Side-chain swaps in a minibinder against a staphylococcal WYL domain-containing protein

A tryptophan on a beta strand marks the binding site on this target, a WYL domain-containing protein from Staphylococcus. Near it lie an open strand edge and a group of helices rich in hydrophobic side chains.

Target sequence: MKALVFTLSSISNVSNLPFQTEYQEILKKLYNNSNKKELINQYNDLFQYFNEDKYQFKSYKLFNEIIRLIIENKSFETCYSQNYIKEQYKGIGIMYKNHQWYFVVANIESKLVNLLNISKIKELYEMGETQECNDITMQNFQQFMVKNETAIDILIRSNVMGLNILKGYLWSDYMIENIDEETYLFKSKVNAKDIDFIAKLIVTGGVNVKVETPNSLKNAVKVELTKIINMY

Starting minibinder, 77 residues: GKKHLVLDYFEPLTERTLLELLFIFDQVLKLSKRLPDGEEIELKVIFPDPNGEYIFVMTVDPDGEIEASLTFVPRPQ

In silico complex, binder last:
């Protein structure tokens, strides 16, 4: 309880936080209770509220395992999207993006980073302590998301609206070059397996994005557009 | 020693995501109480601002003692 009140108070000292109204309302609820028993009950009610599916926290057990695997430097295997993956991973950190929780993990053998949607993790199987991948952090993990030997270079011409879409969903390292006032080049390396996903993302961008290279991505975009045309 | 957990938000915090963050704090506190004496957990939370990012850092020891800071890192010009 003291830790929770201290943490909330520490955050409240930031004068320019965009969520400060919501934060202050939570603090008012906690501070208006002059009884420690009432504070404990309110605290427990908050955490029961978080266990509902609408917050994408399906289970305290799964999230506790993720935190523990990261903190204790334990390698693990996983059953993900109904597939048991017989590869060992190290937990790097946790990310919240596009209203979803991701477990950022590194394959211990290949050193490749994957983002596991926590809602799709069925089970985590703890293995042993590992000293592998200590050089991979939440600050640099994007550099490890693509295997250079099989990477495909993509070049996409875009306006600002298209850039916002691309940056929101393409999470490997990228470079953006401004060509003129309203036009940008988005440059990235991607895995070949992701071409179909990227094609759907390009279709979502509509006229705001145009694939310059490679032809495999252009063709995938044409396939997606043809499917859409054929629905009408 | 010090154990590390990093939580990176790519979207602004809302009331809902702040409540989720409080749950994470509770789990860190519970784990810290199970650590050997002299060990700590450092929680680092990064969240965006139009002009840069905020970095919240909290350390918790087995006694439940907390040290915390919040830093703003401006976007490079």
């Amino acid at each position: 309880m003291k830790a929770l009140v201290f943490t909330l108070s520490s955050i409240s000292n930031v004068s320019n936080l965009p969520f400060q109204t919501e934060y202050q309302e939570i603090l008012k609820k906690l501070y208006n209770n002059s009884n420690k028993k009432e504070l404990i009950n309110q605290y427990n009610d908050l955490f029961q509220y978080f266990n509902e599916d609408k917050y994408q926290f399906k289970s305290y057990k799964l999230f506790n395992e993720i935190i523990r695997l990261i903190i204790e430097n334990k390698s693990f295997e996983t059953c993900y999207s109904q597939n048991y993956i017989k590869e060992q991973y190290k937990g790097i950190g946790i990310m919240y993006k596009n209203h979803q929780w991701y477990f950022v993990v590194a394959n211990i053998e290949s050193k490749l980073v994957n983002l596991l949607n926590i809602s799709k993790i069925k089970e985590l199987y703890e293995m042993g302590e590992t000293q592998e991948c200590n050089d991979i952090t939440m600050q640099n993990f994007q550099q490890f998301m693509v295997k250079n030997e099989t990477a495909i270079d993509i070049l996409i011409r875009s306006n600002v609206m298209g850039l916002n879409i691309l940056k929101g969903y393409l999470w490997s390292d990228y470079m953006i070059e401004n060509i003129d006032e309203e036009t940008y080049l988005f440059k990235s390396k991607v895995n070949a397996k992701d071409i179909d996903f990227i094609a759907k993302l390009i279709v979502t961008g509509g006229v705001n994005v145009k694939v310059e290279t490679p032809n495999s991505l252009k063709n995938a975009v044409k396939v997606e557009l043809t499917k859409i045309i054929n629905m009408y | 020693g010090k154990k590390h957990l990093v939580l990176d938000y790519f979207e602004p915090l809302t009331e809902r995501t702040l409540l989720e963050l409080l749950f994470i704090f509770d789990q860190v506190l519970k784990l810290s109480k199970r650590l050997p004496d002299g060990e700590e957990i450092e929680l680092k939370v990064i969240f965006p601002d139009p002009n840069g990012e905020y970095i919240f850092v909290m350390t918790v020891d087995p006694d439940g003692e907390i040290e915390a800071s919040l830093t703003f890192v401006p976007r490079p010009q």

In the starting design, binder strand 1 paired with the target backbone at I94 and Y96, near the tryptophan, W101, while the binder's helix lay against the target's helices. All structures and outcomes here were computed, and none was checked by experiment. Each round applied one or more swaps to the baseline, the best design up to that point.

Round 1. The swap was E to V at position 67, on binder strand 4, where the glutamate had no lasting contact with the target. Predicted binding went down, and the baseline was kept. The variant could not be placed reliably on the target, a result the contacts did not explain.

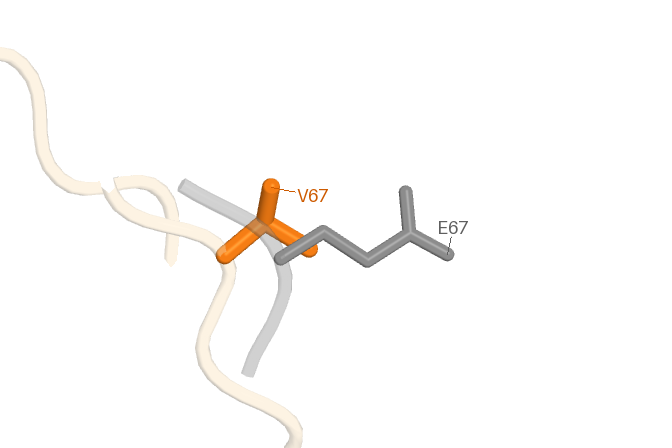
E to V at binder position 67, with the old side chain gray and the new one orange; target residues, blue in close-ups, are too distant to appear. The close-ups each come from a single predicted structure, whose polar contacts are dashed; only those that persist from model to model count as bonds in the text.

Round 2. D to Q at position 8 altered a strand 1 residue whose backbone hydrogen-bonded to target I94 and Y96. Relative to the baseline, the swap made the predicted interaction much stronger, and it was carried forward. Q8 made the same backbone bonds, so no new contact accounted for the gain. Glutamine may have steadied the pairing because it is uncharged and suits a strand better than aspartate does.

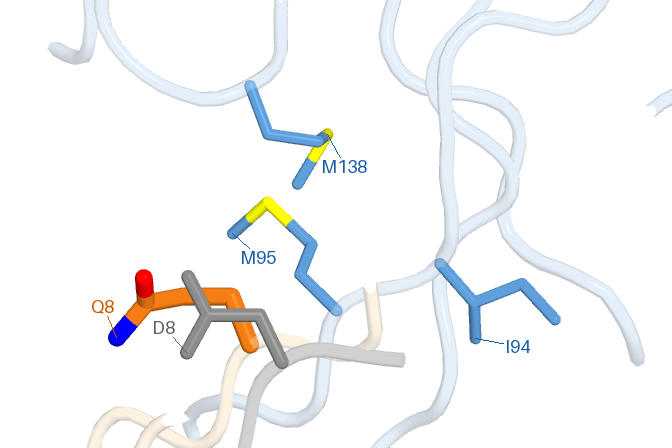
D to Q at binder position 8, with target I94, M95 and M138.

Round 3. Four swaps came together: E to D at position 11, E to L at 20, K to Y at 30 and L to M at 70. Loop residue E11 had touched target K97, N98 and H99, helix residue E20 had met F57 and hydrogen-bonded to W101, and L70 on strand 4 had lain against V14, N16 and L17. K30, on the helix, had no regular partner. The prediction put this variant far behind the baseline, and it was dropped. No dependable binding arrangement emerged, and no single swap could be blamed.

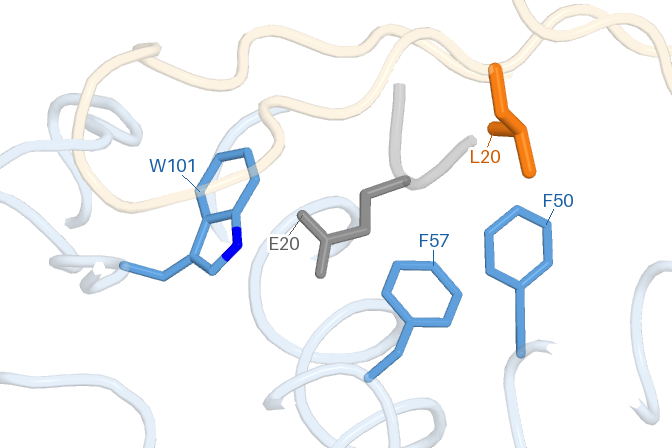
E to L at binder position 20, overlaid on the earlier pose, with target F50, F57 and W101.

Round 4. E to H at position 11 replaced the loop glutamate that rested on target K97 and N98 and hydrogen-bonded to the backbone of N98 and H99. With this swap on the binder, computed binding fell far below the baseline, so E11 stayed. The variant's position on the target was uncertain. A carboxylate readily accepts hydrogen bonds from backbone amides, and a histidine ring probably fitted this target loop less well.

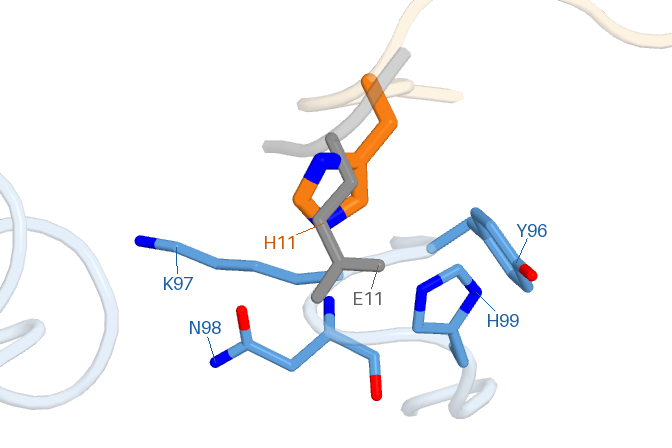
E to H at binder position 11, with target Y96, K97, N98 and H99.

Round 5. F to I at position 10 changed the loop residue that lay against target M95 and K97 and shared a backbone hydrogen bond with Y96. Placed in the baseline, the swap shifted modelled binding unfavorably and was not kept. I10 retained the same partners, while elsewhere the binder gained contacts with target T7, L8 and V14 and lost one with I67. A flat ring may have covered the long methionine and lysine side chains better than a small, branched group could.

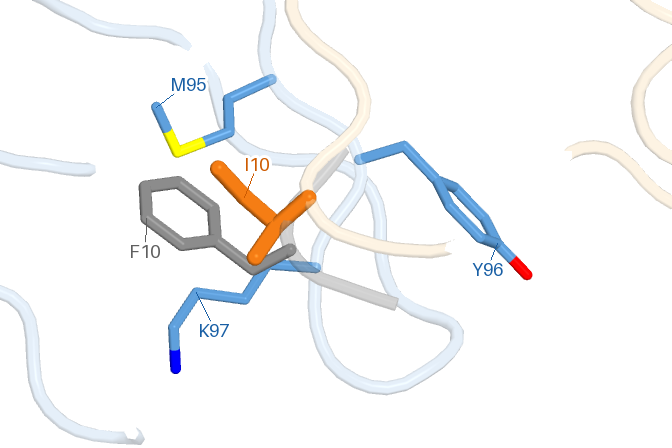
F to I at binder position 10, with target M95, Y96 and K97.

Round 6. E to H at position 11 was combined with three helix swaps: L to F at 18, F to Y at 23 and D to I at 26. E11 had held the target loop at N98, L18 had touched target E22 and Y23, F23 had nestled among F47, F57, Y60 and F63, and D26 had met F47. In the prediction, the set seemed to hurt binding, and the baseline stood. The binder shifted, and H11 bonded to the backbone of N98 but not H99. F18 moved to target L8, I11 and L17, the new tyrosine hydrogen-bonded with Y43 and Y60, and I26 touched Y43. Histidine may again have been costly, although these swaps were not separated.

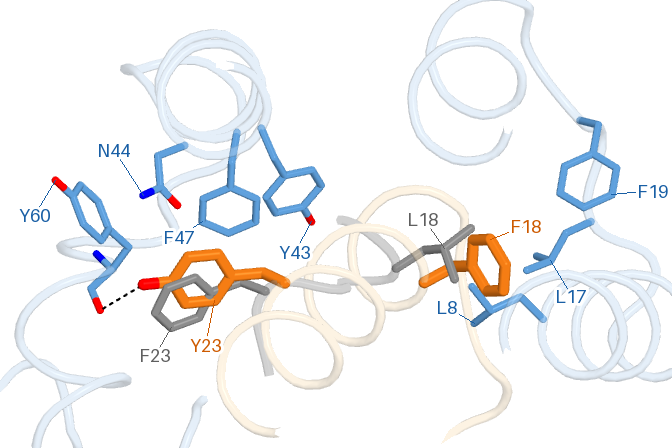
F to Y at binder position 23 and L to F at 18, with target residues including L8, L17, Y43, F47 and Y60.

Round 7. The swaps were L to F at position 5, F to A at 10, L to E at 13 and F to K at 47. L5, on strand 1, had sat against target I67, I70 and I71. Loop residue F10 had covered M95 and K97, nearby L13 had touched F19, and binder F47, on strand 2, had met P18. Predicted binding went down sharply, and the variant was discarded. It had no trustworthy pose, plausibly because four hydrophobic contacts were disturbed at once by added bulk, lost bulk or charge.

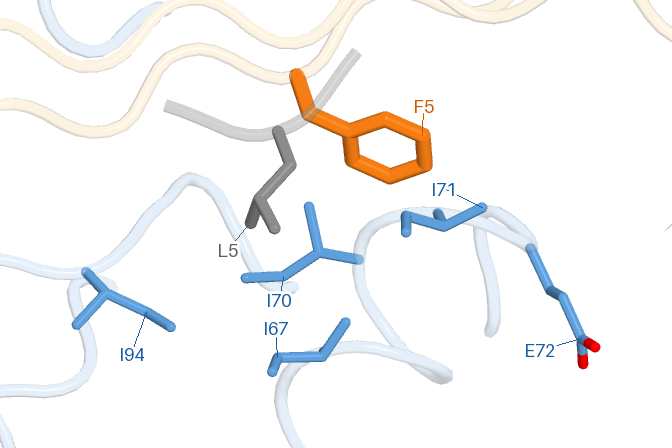
L to F at binder position 5, overlaid on the earlier pose, with target I67, I70, I71, E72 and I94.

Round 8. E to D at position 11, facing the target loop at N98, accompanied three strand 4 swaps: I to T at 66, A to L at 68 and L to D at 70. I66 had touched target F6, A68 had grazed S10, and L70 had met V14, N16 and L17. The modelled interaction was neither stronger nor weaker, and the baseline remained. In a shifted pose, D11 kept the hydrogen bonds to the N98 and H99 backbone, while all three strand 4 positions lost steady contact. This suggested that a shorter carboxylate could serve and that those strand 4 contacts mattered little.

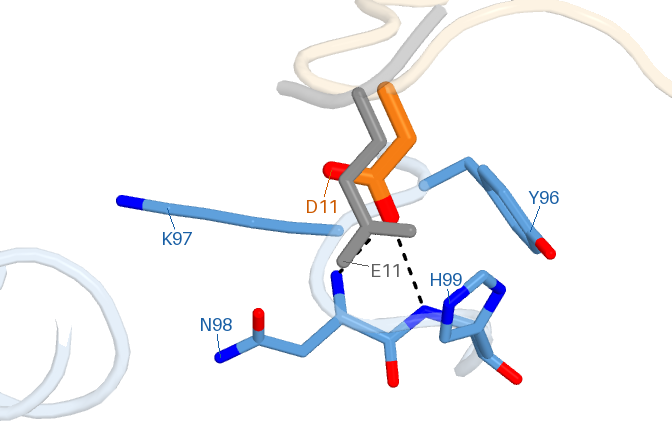
E to D at binder position 11, with target Y96, K97, N98 and H99.

Round 9. L to P at position 13 changed a residue that leaned on target F19 from the loop preceding the binder's helix. The variant came out ahead in predicted binding and became the baseline. P13 still touched F19, the pose shifted, and binder E11 gained contact with target Y96. Proline restricts backbone rotation, so it may have held the loop in a shape suited to the target.

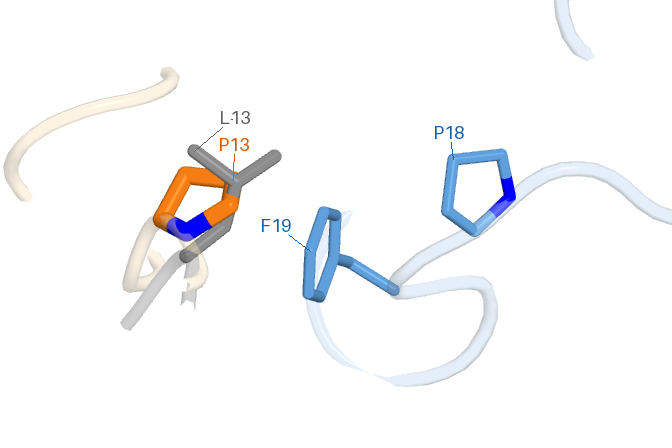
L to P at binder position 13, with target P18 and F19.

Round 10. L to V at position 7, on strand 1, joined three helix swaps: R to E at 16, E to I at 20 and F to M at 23. L7 had touched target I94 and W101, R16 and E20 had both met F50, E20 had hydrogen-bonded to W101, and F23 had contacted F47, Y60 and F63. With these swaps on the binder, computed binding rose, and all four were carried forward. V7 kept the same partners, E16 only brushed F50 and N51, and M23 retained Y60. I20 now lay against F47, F63 and W101. A hydrocarbon side chain plausibly suited that aromatic pocket better than a charged one, but no swap was tried alone to earn the credit.

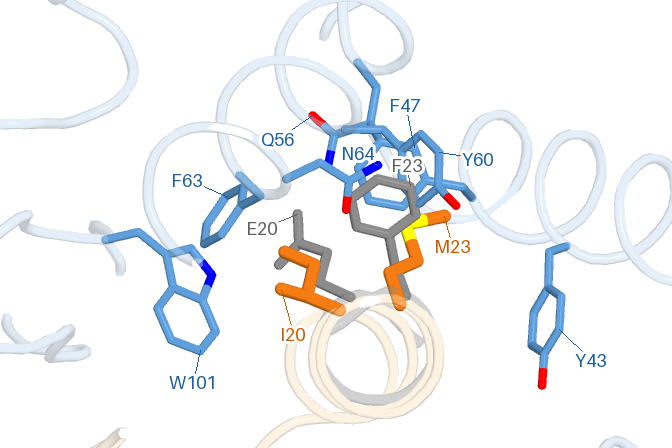
F to M at binder position 23 and E to I at 20, with target residues including F47, Y60, F63 and W101.

Round 11. L to V at position 18 shortened a helix side chain that touched target Y23. Placed in the baseline, it left predicted binding about where it was and was not adopted. V18 had no persistent partner, which implied that the leucine's contact contributed little.

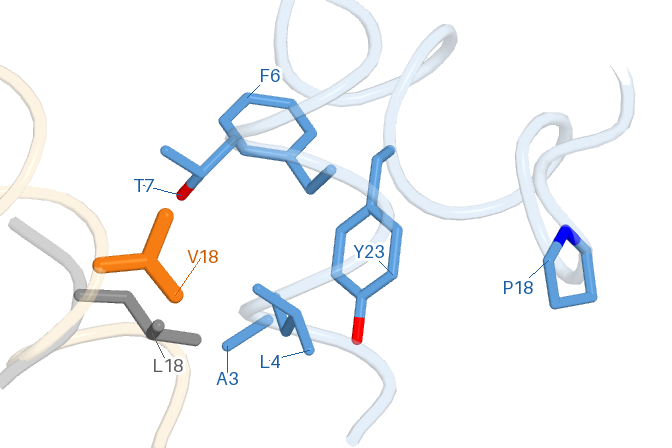
L to V at binder position 18, with target residues including L4, T7, P18 and Y23.

Round 12. The swaps were L to S at position 5, V to P at 7, M to V at 23 and M to R at 58. L5 had contacted target I67, I70 and I71, V7 had met I94 and W101, M23 had touched Y60, and M58, on strand 3, had touched T7. The combination seemed to hurt modelled binding severely and was set aside. No reliable complex was obtained. Proline lacks an amide hydrogen and fits strands poorly, so it may have disrupted strand 1, although lost hydrophobic packing at the other positions could also have been responsible.

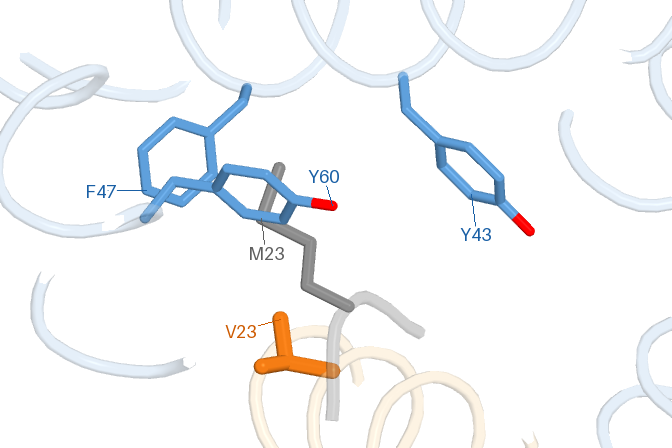
M to V at binder position 23, overlaid on the earlier pose, with target Y43, F47 and Y60.

Round 13. L to V at position 22 trimmed a helix residue lying among target L4, L8, I26 and Y43. Predicted binding stayed put, as did the baseline. V22 no longer reached those residues consistently, while binder E11 picked up target Y96 and M23 picked up F50. Either these contacts compensated or the leucine mattered less than its surroundings suggested.

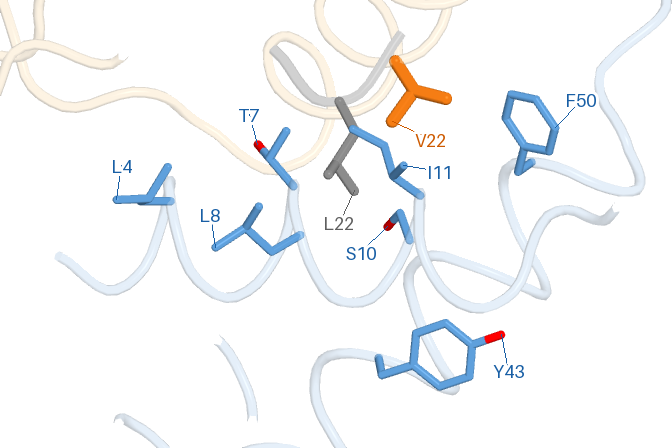
L to V at binder position 22, with target residues including L4, L8 and Y43.

Round 14. This round combined K to R at position 3, L to E at 19, L to I at 29 and L to M at 70. K3, on strand 1, had touched target I71. On the helix, L19 had covered I26, L46 and F50 and L29 had grazed L4, while L70 on strand 4 had met V14. The computed interaction was about as strong as that of the baseline, which was retained. R3 added a hydrogen bond to the I71 backbone, E19 formed a salt bridge with target K54, and I29 and M70 had no steady partners. The new polar contacts may have offset the lost packing and a lost salt bridge between binder R34 and target E72.

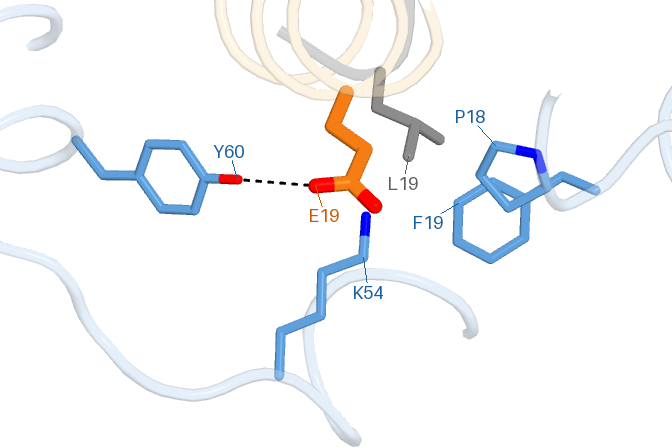
L to E at binder position 19, with the old binder overlaid on the new pose beside target P18, F19, K54 and Y60.

Round 15. The swaps were E to T at position 11, L to G at 18, L to E at 19 and Y to R at 54. E11 had bonded to target N98 and H99, L18 had touched Y23, L19 had covered I26, L46 and F50, and Y54, on strand 3, had met V14. The prediction placed the variant level with the baseline, and nothing was carried forward. The pose shifted, T11 kept the N98 backbone bond, E19 made only glancing contacts, and G18 and R54 made none that lasted. The hydrophobic contacts given up here appeared dispensable, at least in this combination.

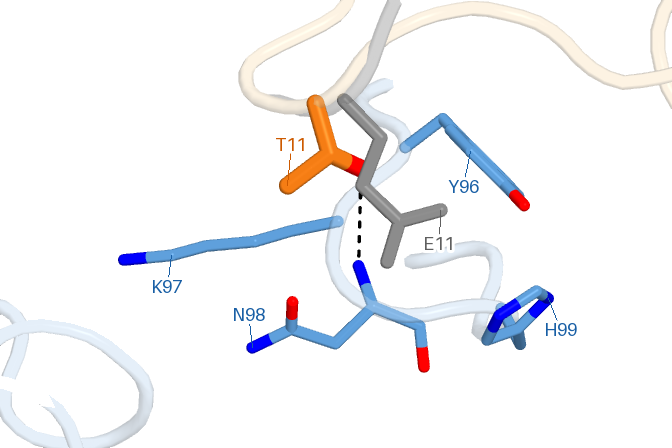
E to T at binder position 11, with target Y96, K97, N98 and H99.

Round 16. L to M at position 19 replaced the helix leucine facing target I26, L46 and F50. With methionine on the binder, expected binding was flat, and leucine stayed. M19 held only F50, and binder E11 gained target Y96. Together with the glutamate variants, this pointed to a tolerant position.

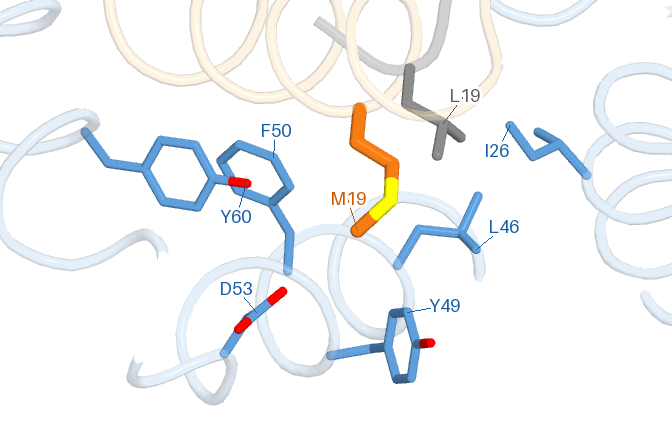
L to M at binder position 19, with target residues including I26, L46 and F50.

Round 17. L to I at position 22 moved the branch point of the side chain contacting target L4, L8, I26 and Y43. The swap left modelled binding essentially unchanged and was not taken up. I22 kept all those partners except L4, and binder Y54 and F56 lost their contacts with target V14 and T7. As with valine, the exact shape of this aliphatic residue seemed unimportant.

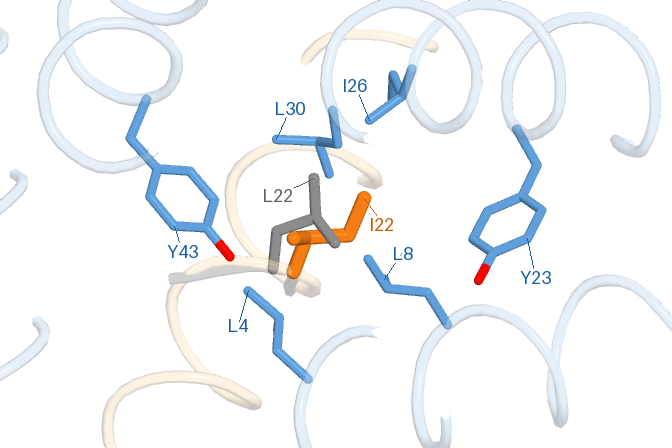
L to I at binder position 22, with target residues including L4, L8, I26 and Y43.

Round 18. L to Y at position 29 enlarged a helix residue that only skimmed target L4. The swap seemed neutral for predicted binding, and the baseline held. Y29 rested on target A3, and binder I24 gained contact with target F63. The ring probably lay too near the rim of the interface to add much.

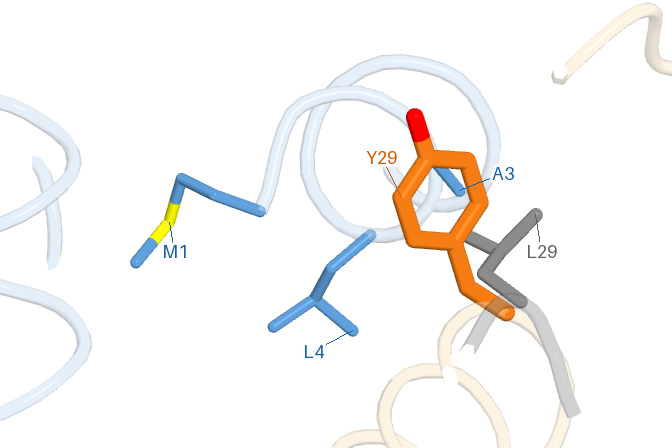
L to Y at binder position 29, with target M1, A3 and L4.

The best design was the one from round 10, predicted to bind far better than the start. It carried L to V at position 7, D to Q at 8, L to P at 13, R to E at 16, E to I at 20 and F to M at 23.

Final sequence: GKKHLVVQYFEPPTEETLLILLMIFDQVLKLSKRLPDGEEIELKVIFPDPNGEYIFVMTVDPDGEIEASLTFVPRPQ

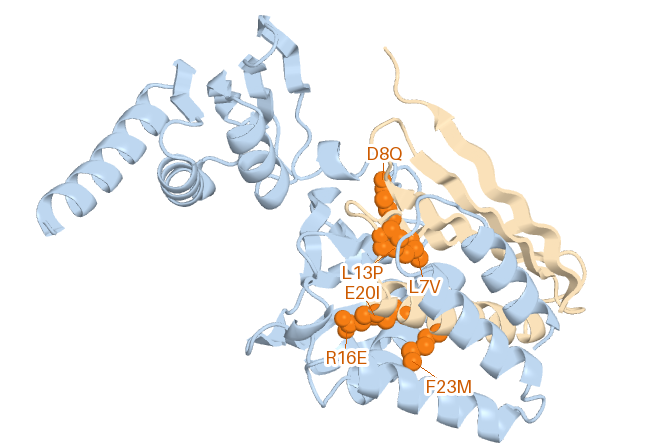
The final complex, with the target pale blue, the binder pale orange and the side chains that differ from the start shown as orange spheres.

The predictions favored a binder whose first strand paired with target I94 and Y96, with glutamine preferred to aspartate at position 8. Aliphatic side chains at binder positions 5 and 7 covered target I67, I70, I71, I94 and W101. In the following loop, the favored residues were phenylalanine at 10, proline at 13 and a hydrogen-bonding partner for the target's N98 backbone at 11, where glutamate served and aspartate or threonine was tolerated in some combinations. On the helix, the favored set placed isoleucine at 20 among target F47, F63 and W101, and methionine at 23 against Y60. Binder positions 18, 19, 22 and 29 accepted changes with little predicted effect.

The predictions disfavored histidine at binder position 11, isoleucine at 10 and valine at 67, although that last position lay outside the interface. They also strongly disfavored the combinations that replaced L5 while putting proline into strand 1 or removing the ring of F10.